The starting design is an antibody Fv set against a PD-(D/E)XK nuclease domain-containing protein from Salinivibrio, on a surface made largely of loops. All structures and binding effects described here are inferred by computation, and none has been measured.

Target sequence: MSRQELVQQVEQTLIGLGFTENKSASVMCYRKNVSYPGLIQGQNSHAHFLVYAPRGTLQINVKFQQTSGTAIEKLAYCADDAETTEFDRYVVVCGGEQLLRNNCAINYLRSRQHRAPKLLPTTIDMLGHYLAPYLDPRAA

Starting design: VH: QVQLKESGPGLVAPSQSLSITCTVSGFSLTGYHIHWVRQPPGKGLEWLGVIRGGDITNYNSALMSRLSINRDNSKSQVFLKLNSLQTDDTAIYYCARRQEGEGLPFGYWGQGTLVTVSA VL: DIQMTQSPASLSASVGETVTITCRASENDPVELAWYQHKQGKSPQLLVYNIDQLAEGVPSRFSGSGSGTQFSLKINSLQPEDFGSYYCQHSYIYTRTFGGGTKLEIK

A model of the two together, with the target as the first chain:
Amino acid sequence: MSRQELVQQVEQTLIGLGFTENKSASVMCYRKNVSYPGLIQGQNSHAHFLVYAPRGTLQINVKFQQTSGTAIEKLAYCADDAETTEFDRYVVVCGGEQLLRNNCAINYLRSRQHRAPKLLPTTIDMLGHYLAPYLDPRAA
Amino acid sequence: QVQLKESGPGLVAPSQSLSITCTVSGFSLTGYHIHWVRQPPGKGLEWLGVIRGGDITNYNSALMSRLSINRDNSKSQVFLKLNSLQTDDTAIYYCARRQEGEGLPFGYWGQGTLVTVSA
Amino acid sequence: DIQMTQSPASLSASVGETVTITCRASENDPVELAWYQHKQGKSPQLLVYNIDQLAEGVPSRFSGSGSGTQFSLKINSLQPEDFGSYYCQHSYIYTRTFGGGTKLEIK
Repeated sequence: MSRQELVQQVEQTLIGLGFTENKSASVMCYRKNVSYPGLIQGQNSHAHFLVYAPRGTLQINVKFQQTSGTAIEKLAYCADDAETTEFDRYVVVCGGEQLLRNNCAINYLRSRQHRAPKLLPTTIDMLGHYLAPYLDPRAA
Repeated sequence: QVQLKESGPGLVAPSQSLSITCTVSGFSLTGYHIHWVRQPPGKGLEWLGVIRGGDITNYNSALMSRLSINRDNSKSQVFLKLNSLQTDDTAIYYCARRQEGEGLPFGYWGQGTLVTVSA
Repeated sequence: DIQMTQSPASLSASVGETVTITCRASENDPVELAWYQHKQGKSPQLLVYNIDQLAEGVPSRFSGSGSGTQFSLKINSLQPEDFGSYYCQHSYIYTRTFGGGTKLEIK
């Protein structure tokens, strides 16, 4: 599995839940690869997906590391970025054998939730479960 | 009910600084970002900046060297400071918050406070 | 920064007429676009969000449209209360840019 395959699986999960790609912020739509001002002036962060659900808006980022790499080193940035988000949830979908080993990446991100309560670390298998509460149209 | 109210100095001399306080009620500052917008007399609306969670700020690039935004969550207050004032900084200053749910536009505004920069 | 070019800068019209105000974005970026009404002595009020969605309580004679870099606000059958200034606003994730505004005056 590659990072691009994991990103595609996230998109397939959104499509399977009824979302369509649209550059507008319409309900039941998502956008891909959105850049925004980051934590350091003059530097941008990005969201792999912005998701506009009936009960809230979520940012989804994918972190993937199959073997060695820098994804582990960037988990602290995700937690700090999640603290500053305007969206209702900041989802980090973790993948790859190295990143998922012994649940370490998930546990690290969970240890940061006290400062970033919108932060939601997950795997692709659980993503649909965590998105489902946002699909209930009874809010309004 | 969501409310925002600006409180400012009224009249300020050029080269000095202005400070405006936005006091909010009906929501927590930890859940919503506060934006600042101004309107000079006879001119249009100008976005000034935002304060985000963790006290991260983003500013209109034209003003960023003179502008700072801070907040005190325990007092439900957000502060705008603009340094090195010029007469063209005369404007009505607003604080604003996005609407609930999806969407980024400002559904809630303060009533505005006029600041006049005059010798 | 995205810049918004709004036209016309001023517009005279009679009650009952239909008018259209336009905005052009400097870039074809992901865009949330809104329209505000601003009457002298009052705070701005949201009319349209997300290009074509009416804010709560806004009469159906208002409509928004557009795609890419070109956006419009249309007001059918102008009423006396519709005179004032109108602004488009681009909303990126954390930053915002207003158009220059359109003053709509009674003829």

Numbering is sequential along each chain and follows no antibody scheme. The interface centres on the target's acidic stretch from Glu83 to Asp88. Heavy-chain His33 hydrogen-bonds to its backbone, while heavy-chain Arg52 bonds to target Thr84 and the backbone of target Pro37. Salt bridges join light-chain Arg96 to target Glu86 and heavy-chain Arg98 to target Asp88. Alongside, light-chain Tyr92, Ile93 and Tyr94 gather around target Tyr36. This design is the initial reference, and any variant that improves on the reference replaces it.

With light-chain Glu32→Val and Tyr92→Ile, predicted binding is stronger. In CDR-L1, a glutamate that only grazes target Ala25 gives way to a compact valine resting on target Ser24. In CDR-L3, isoleucine gives up the tyrosine's packing on target Tyr36 and its bond to the backbone of target Ser35. The heavy chain meanwhile gains hydrogen bonds to target Gly38 and Gln41, which suggests that the Fv settles differently. Neither edit can be credited alone, and both are carried forward.

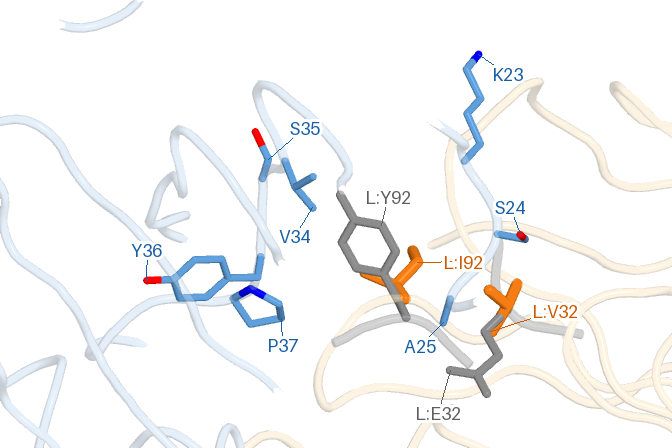
Light-chain Tyr92→Ile and Glu32→Val, with old side chains in gray, new ones in orange, and target residues including Ser24, Ala25, Ser35 and Tyr36 in blue. Dashes in these pictures mark polar contacts in a single prediction; the description keeps to bonds found in a majority of the models.

Heavy-chain Gly53→Val with light-chain Pro30→Gly is favored by the calculation. Heavy-chain position 53, previously in marginal contact, now makes a backbone hydrogen bond to target Thr84. The light-chain glycine keeps the proline's backbone bond to target Arg31 but loses its contact with target Lys23. Elsewhere, light-chain Tyr94 gains bonds to target Thr84 and Glu86, perhaps outweighing the contacts that CDR-H3 loses with target Glu86 and Val27. This variant becomes the reference.

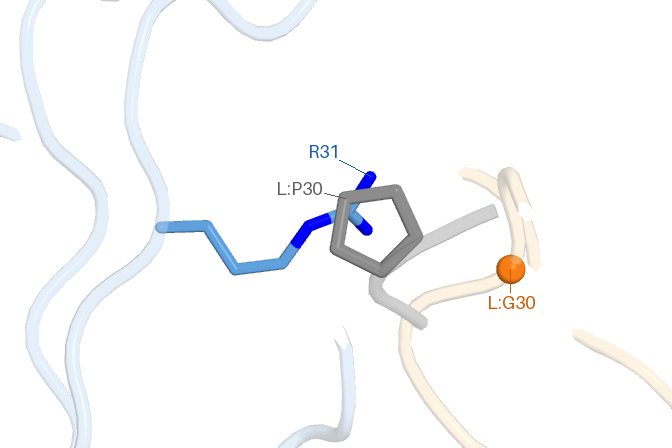
Light-chain Pro30→Gly beside target Arg31, with the old binder laid onto the new pose.

Combining heavy-chain Gly54→Asp with light-chain Val31→Ile makes predicted binding far weaker. The variant cannot be placed reliably, so only the old contacts offer clues. Heavy-chain Gly54 lies beside target Glu83, where a second carboxylate could be repelled, and light-chain Val31 sits against target Tyr52, where a longer side chain might not fit. Both edits are dropped.

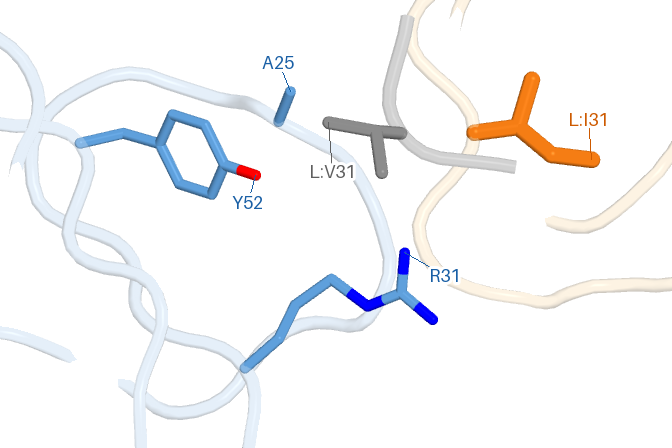
Light-chain Val31→Ile, laid onto the reference pose near target Ala25, Arg31 and Tyr52.

The variant with heavy-chain Arg52→Asn and Glu102→Gln is much less likely to bind, by the model, and its pose is uncertain. In the reference, the arginine lies against target Thr84 and bonds to it, while the glutamate forms a salt bridge with target Arg138 and bonds to the backbone of target Gly56. Asparagine may lack the reach. Glutamine would ease a like-charge approach to target Asp88, but at the cost of the salt bridge.

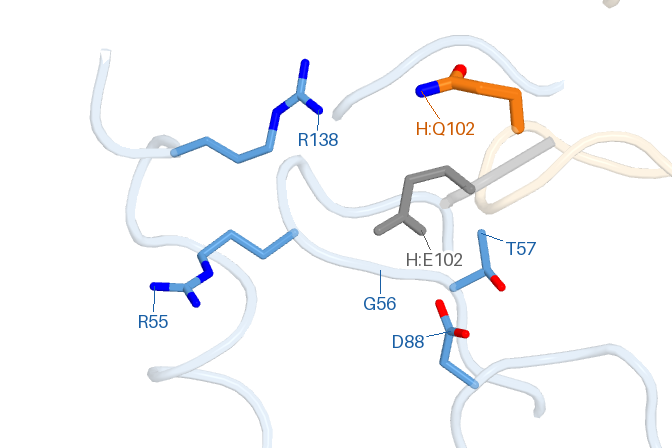
Heavy-chain Glu102→Gln among target Gly56, Asp88 and Arg138.

Heavy-chain Arg52→Pro and Glu102→Arg, at the same two positions, are strongly disfavored by the calculation. No dependable complex emerges. Proline has no side-chain donor for target Thr84 and may distort CDR-H2, while the new arginine would face target Arg138 with a like charge. Either could account for the loss, and the reference stands.

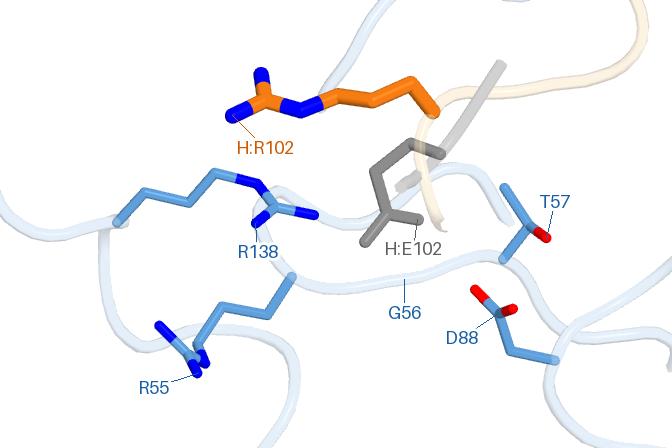
Heavy-chain Glu102→Arg, laid onto the reference pose near target Arg55, Asp88 and Arg138.

For heavy-chain Arg52→Ser and Tyr59→Trp with light-chain Asn28→His and Ile93→Thr, predicted binding is far weaker, with no trustworthy pose. Light-chain Ile93 occupies a hydrophobic patch formed by target Tyr36, Leu50 and Phe87, which a smaller, polar threonine would probably cover poorly. Serine may fall short of target Thr84. The replaced tyrosine only brushes target Gln41, and the asparagine rests on target Lys23. The four effects cannot be separated, and no edit is kept.

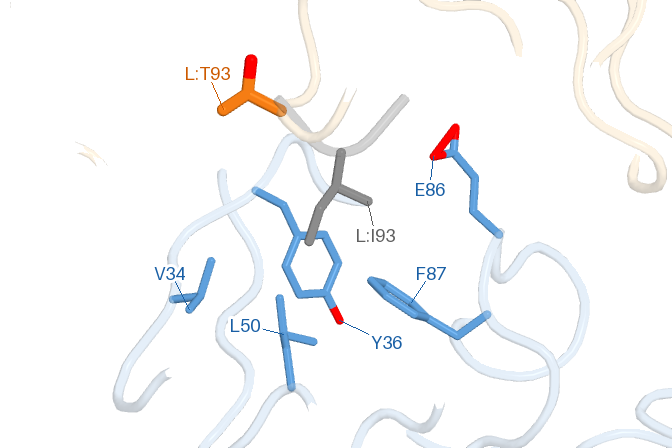
Light-chain Ile93→Thr, laid onto the reference pose near target Tyr36, Leu50 and Phe87.

Light-chain Ile92→Ala, on its own, makes the design more likely to bind, by the model. The isoleucine only skims target Ser35, the alanine only skims target Glu86, and light-chain Tyr94 loses its bond to the backbone of target Thr84. These contacts do not explain the gain, though they suggest that bulk is unnecessary here. The alanine enters the reference.

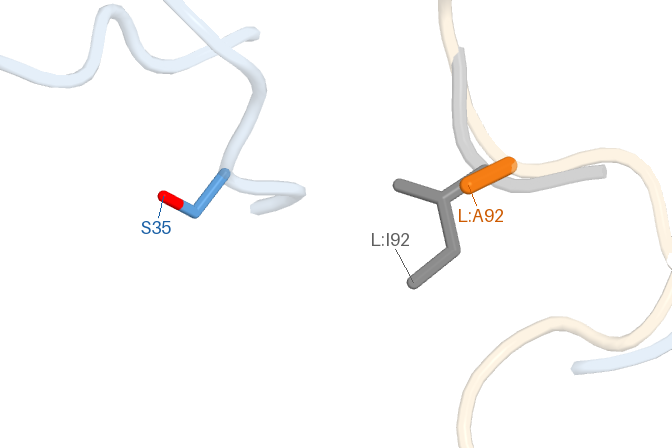
Light-chain Ile92→Ala next to target Ser35.

The calculation strongly disfavors heavy-chain Arg52→Lys paired with Gly54→Asp, and leaves the binding mode unresolved. Lysine retains the positive charge but lacks the flat guanidinium group, with its several donors, that arginine can offer near target Thr84. Aspartate would again sit close to target Glu83. Because that edit also appears in an earlier disfavored variant, lysine cannot be judged by itself.

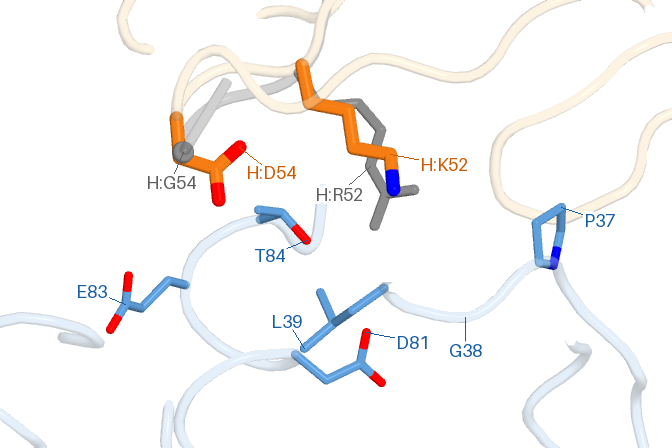
Heavy-chain Arg52→Lys and Gly54→Asp with target Pro37, Gly38, Glu83 and Thr84.

After the single edit light-chain Tyr94→Trp, predicted binding is much weaker. Tyrosine lies against target Tyr36, Thr85 and Glu86, and its backbone bonds to Glu86. Tryptophan keeps target Tyr36 and reaches Pro37 but lets go of the acidic stretch, and heavy-chain Arg52 also loses its packing against target Thr84. The larger indole seems unable to sit between the two target segments as a single ring does, so tyrosine stays.

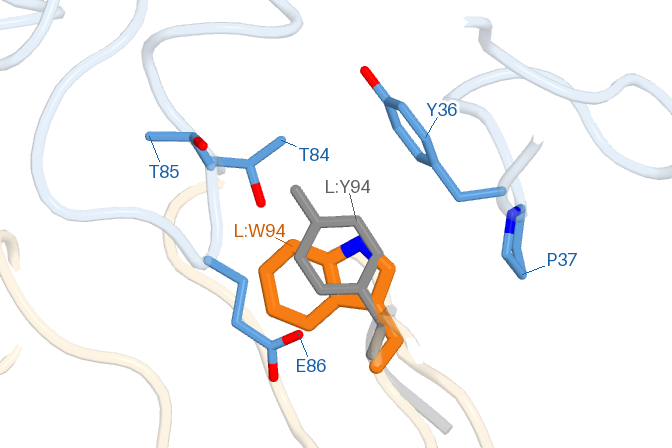
Light-chain Tyr94→Trp with target Tyr36, Pro37, Thr85 and Glu86.

Heavy-chain Val53→Tyr leaves the design less likely to bind, by the model. The tyrosine covers target Glu83 and Thr84 and bonds to the Glu83 backbone, and a few contacts form elsewhere. However, the valine's backbone bond to target Thr84 disappears, as does the packing of heavy-chain Ile56 on that threonine. The original fit around Thr84 may be worth more than the added contact, and valine is retained.

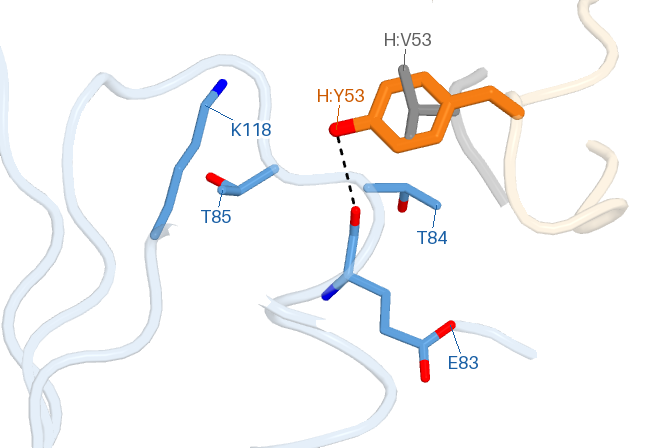
Heavy-chain Val53→Tyr beside target Glu83 and Thr84.

When heavy-chain Gln99→Lys and Gly101→Tyr join light-chain Ala92→Ile and Tyr94→Phe, predicted binding is stronger. Phenylalanine preserves the contacts of light-chain Tyr94 and adds target Pro37, so the hydroxyl appears dispensable. Heavy-chain position 101, formerly without steady contact, bonds through its backbone to target Arg138. Neither the new lysine nor the restored isoleucine touches the target consistently. Heavy-chain His33 gains contacts with target Thr84 and Thr85, and heavy-chain Arg52 trades packing on Thr84 for a bond to the backbone of target Pro37. The gain belongs to the set, and all four edits pass into the reference.

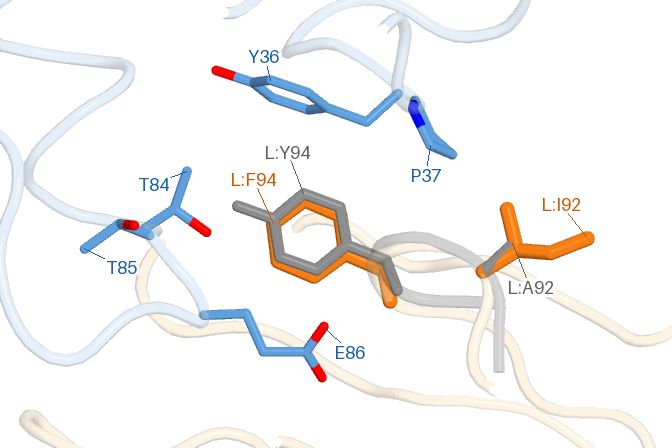
Light-chain Tyr94→Phe and Ala92→Ile with target Tyr36, Pro37, Thr85 and Glu86.

Heavy-chain His33→Arg with light-chain Asn28→Phe, Gly30→Pro and Phe94→Tyr is heavily disfavored by the calculation, which yields no reliable placement. The histidine bonds to the backbone of target Thr84 and Thr85, a close fit that a long arginine may not reproduce. That edit is a plausible cause, since the proline and tyrosine both occur in earlier references. A bulky phenylalanine at light-chain position 28, on the fringe of target Lys23 and Ser24, could also contribute.

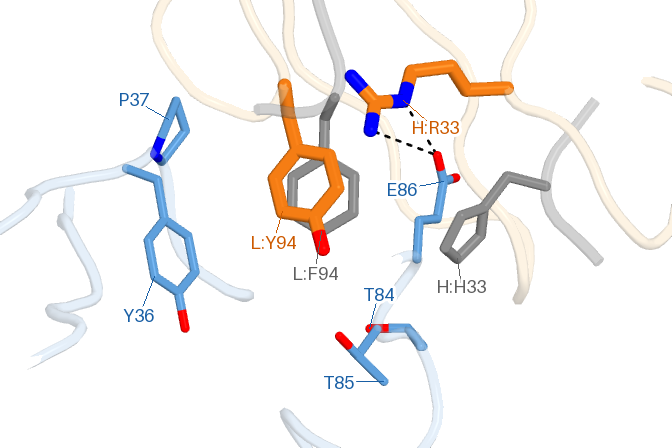
Light-chain Phe94→Tyr and heavy-chain His33→Arg near target Tyr36, Thr84, Thr85 and Glu86.

A variant carrying heavy-chain Arg52→Asp and Tyr101→Leu with light-chain Val31→Thr and Gln53→Arg is far less likely to bind, by the model. Its own contacts are uncertain. In the reference, heavy-chain Arg52 bonds to target Thr84 and the backbone of target Pro37 and Gly38, and aspartate would replace those donors with a negative charge near an acidic surface. The other edits could disturb backbone bonds to target Arg138 and Ala25 and packing on target Val27. None is adopted.

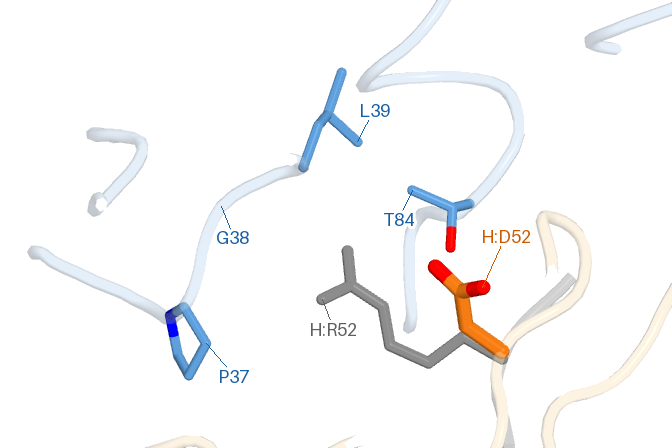
Heavy-chain Arg52→Asp, laid onto the reference pose near target Pro37, Gly38 and Thr84.

Light-chain Asp52→Tyr and Phe94→Tyr give weaker predicted binding. The first edit turns a residue with no steady contact into one that merely grazes target Ser26. The second restores a bond to the backbone of target Thr84, but the ring leaves target Pro37, and heavy-chain Arg52 loses its bond to that proline. Contact with Pro37 may matter more than the extra hydrogen bond, although the pairing prevents a firm assignment. The reference is unchanged.

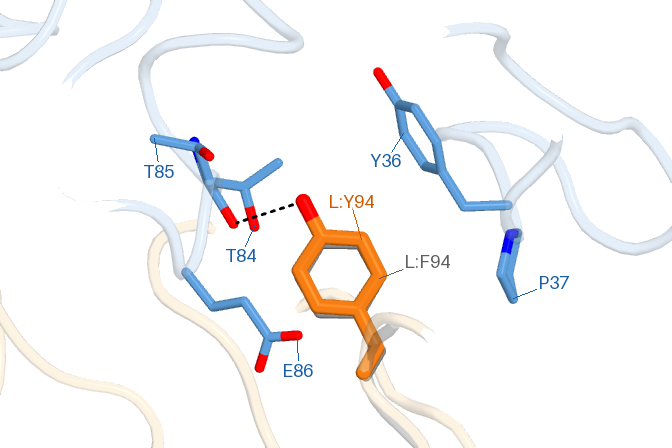
Light-chain Phe94→Tyr with target Tyr36, Pro37 and Thr84.

With light-chain Asn50→Thr and Ile51→Val, predicted binding is about the same. Threonine turns the asparagine's glancing contacts into packing on target Ser26, Val27 and Tyr52, whereas the shorter valine largely withdraws from Ser26. Light-chain Ile93 gains contact with target Glu86, but light-chain Asp29 loses its salt bridge to target Arg31. The changes appear to cancel, and the edits are not carried forward.

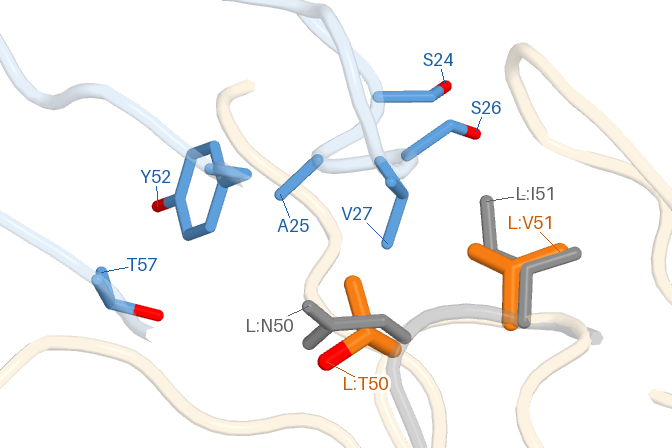
Light-chain Asn50→Thr and Ile51→Val near target Ser26, Val27 and Tyr52.

Heavy-chain Val53→Arg, Tyr101→Lys and Leu104→Val, together with light-chain Val31→Ala, are strongly disfavored by the calculation. Without a credible pose, the cause is conjectural. Arginine might complement target Glu83 in charge, yet could upset the fit around target Thr84, as tyrosine seems to at this position. Shortening heavy-chain Leu104 could loosen its packing on target Glu86 and Phe87. The other two edits alter residues whose backbones bond to target Arg138 and Ala25.

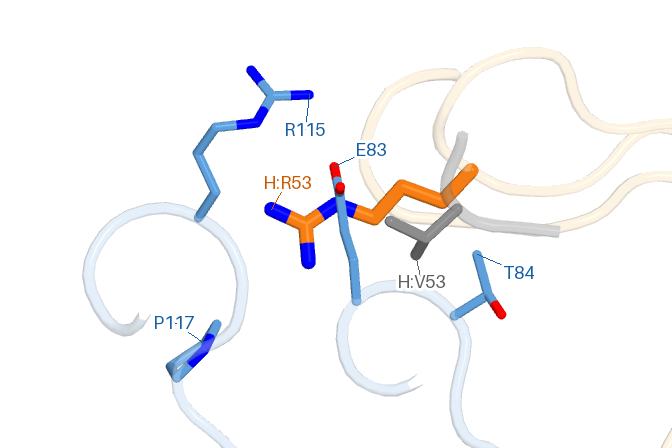
Heavy-chain Val53→Arg with target Glu83, Thr84, Arg115 and Pro117.

The best design overall carries heavy-chain Gly53→Val, Gln99→Lys and Gly101→Tyr with light-chain Pro30→Gly, Glu32→Val, Tyr92→Ile and Tyr94→Phe. Its predicted binding is far stronger than that of the starting design, and its interface is modelled with confidence.

Final design: VH: QVQLKESGPGLVAPSQSLSITCTVSGFSLTGYHIHWVRQPPGKGLEWLGVIRVGDITNYNSALMSRLSINRDNSKSQVFLKLNSLQTDDTAIYYCARRKEYEGLPFGYWGQGTLVTVSA VL: DIQMTQSPASLSASVGETVTITCRASENDGVVLAWYQHKQGKSPQLLVYNIDQLAEGVPSRFSGSGSGTQFSLKINSLQPEDFGSYYCQHSIIFTRTFGGGTKLEIK

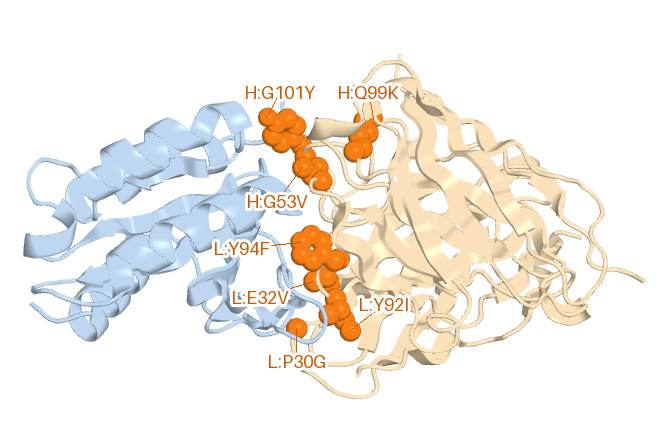
The whole final complex, with the target in pale blue, the binder in pale orange and side chains that differ from the start as orange spheres.

Against this target, the predictions favor a binder that holds the acidic stretch through both charge and hydrogen bonds. Light-chain Arg96 and heavy-chain Arg98 pair with target Glu86 and Asp88, heavy-chain His33 engages the backbone, and heavy-chain Arg52 links target Thr84 to the Pro37–Gly38 loop. Every variant lacking that last arginine is strongly disfavored, although each carries other edits.

Around this polar core, the predictions favor hydrophobic side chains of moderate size: heavy-chain Val53, Ile56 and Leu104, light-chain Ile93 against target Tyr36 and Phe87, and a single aromatic ring at light-chain position 94. Light-chain position 92 needs little bulk. At the edge, the favored design meets target Ser24–Val27 with backbone bonds and mostly compact light-chain residues, and pairs light-chain Asp29 with target Arg31.

The clearest edits to avoid, each tried alone, are tryptophan at light-chain position 94 and tyrosine at heavy-chain position 53. With less certainty, the predictions also argue against aspartate at heavy-chain position 54, near target Glu83, and against replacing heavy-chain His33 or Glu102.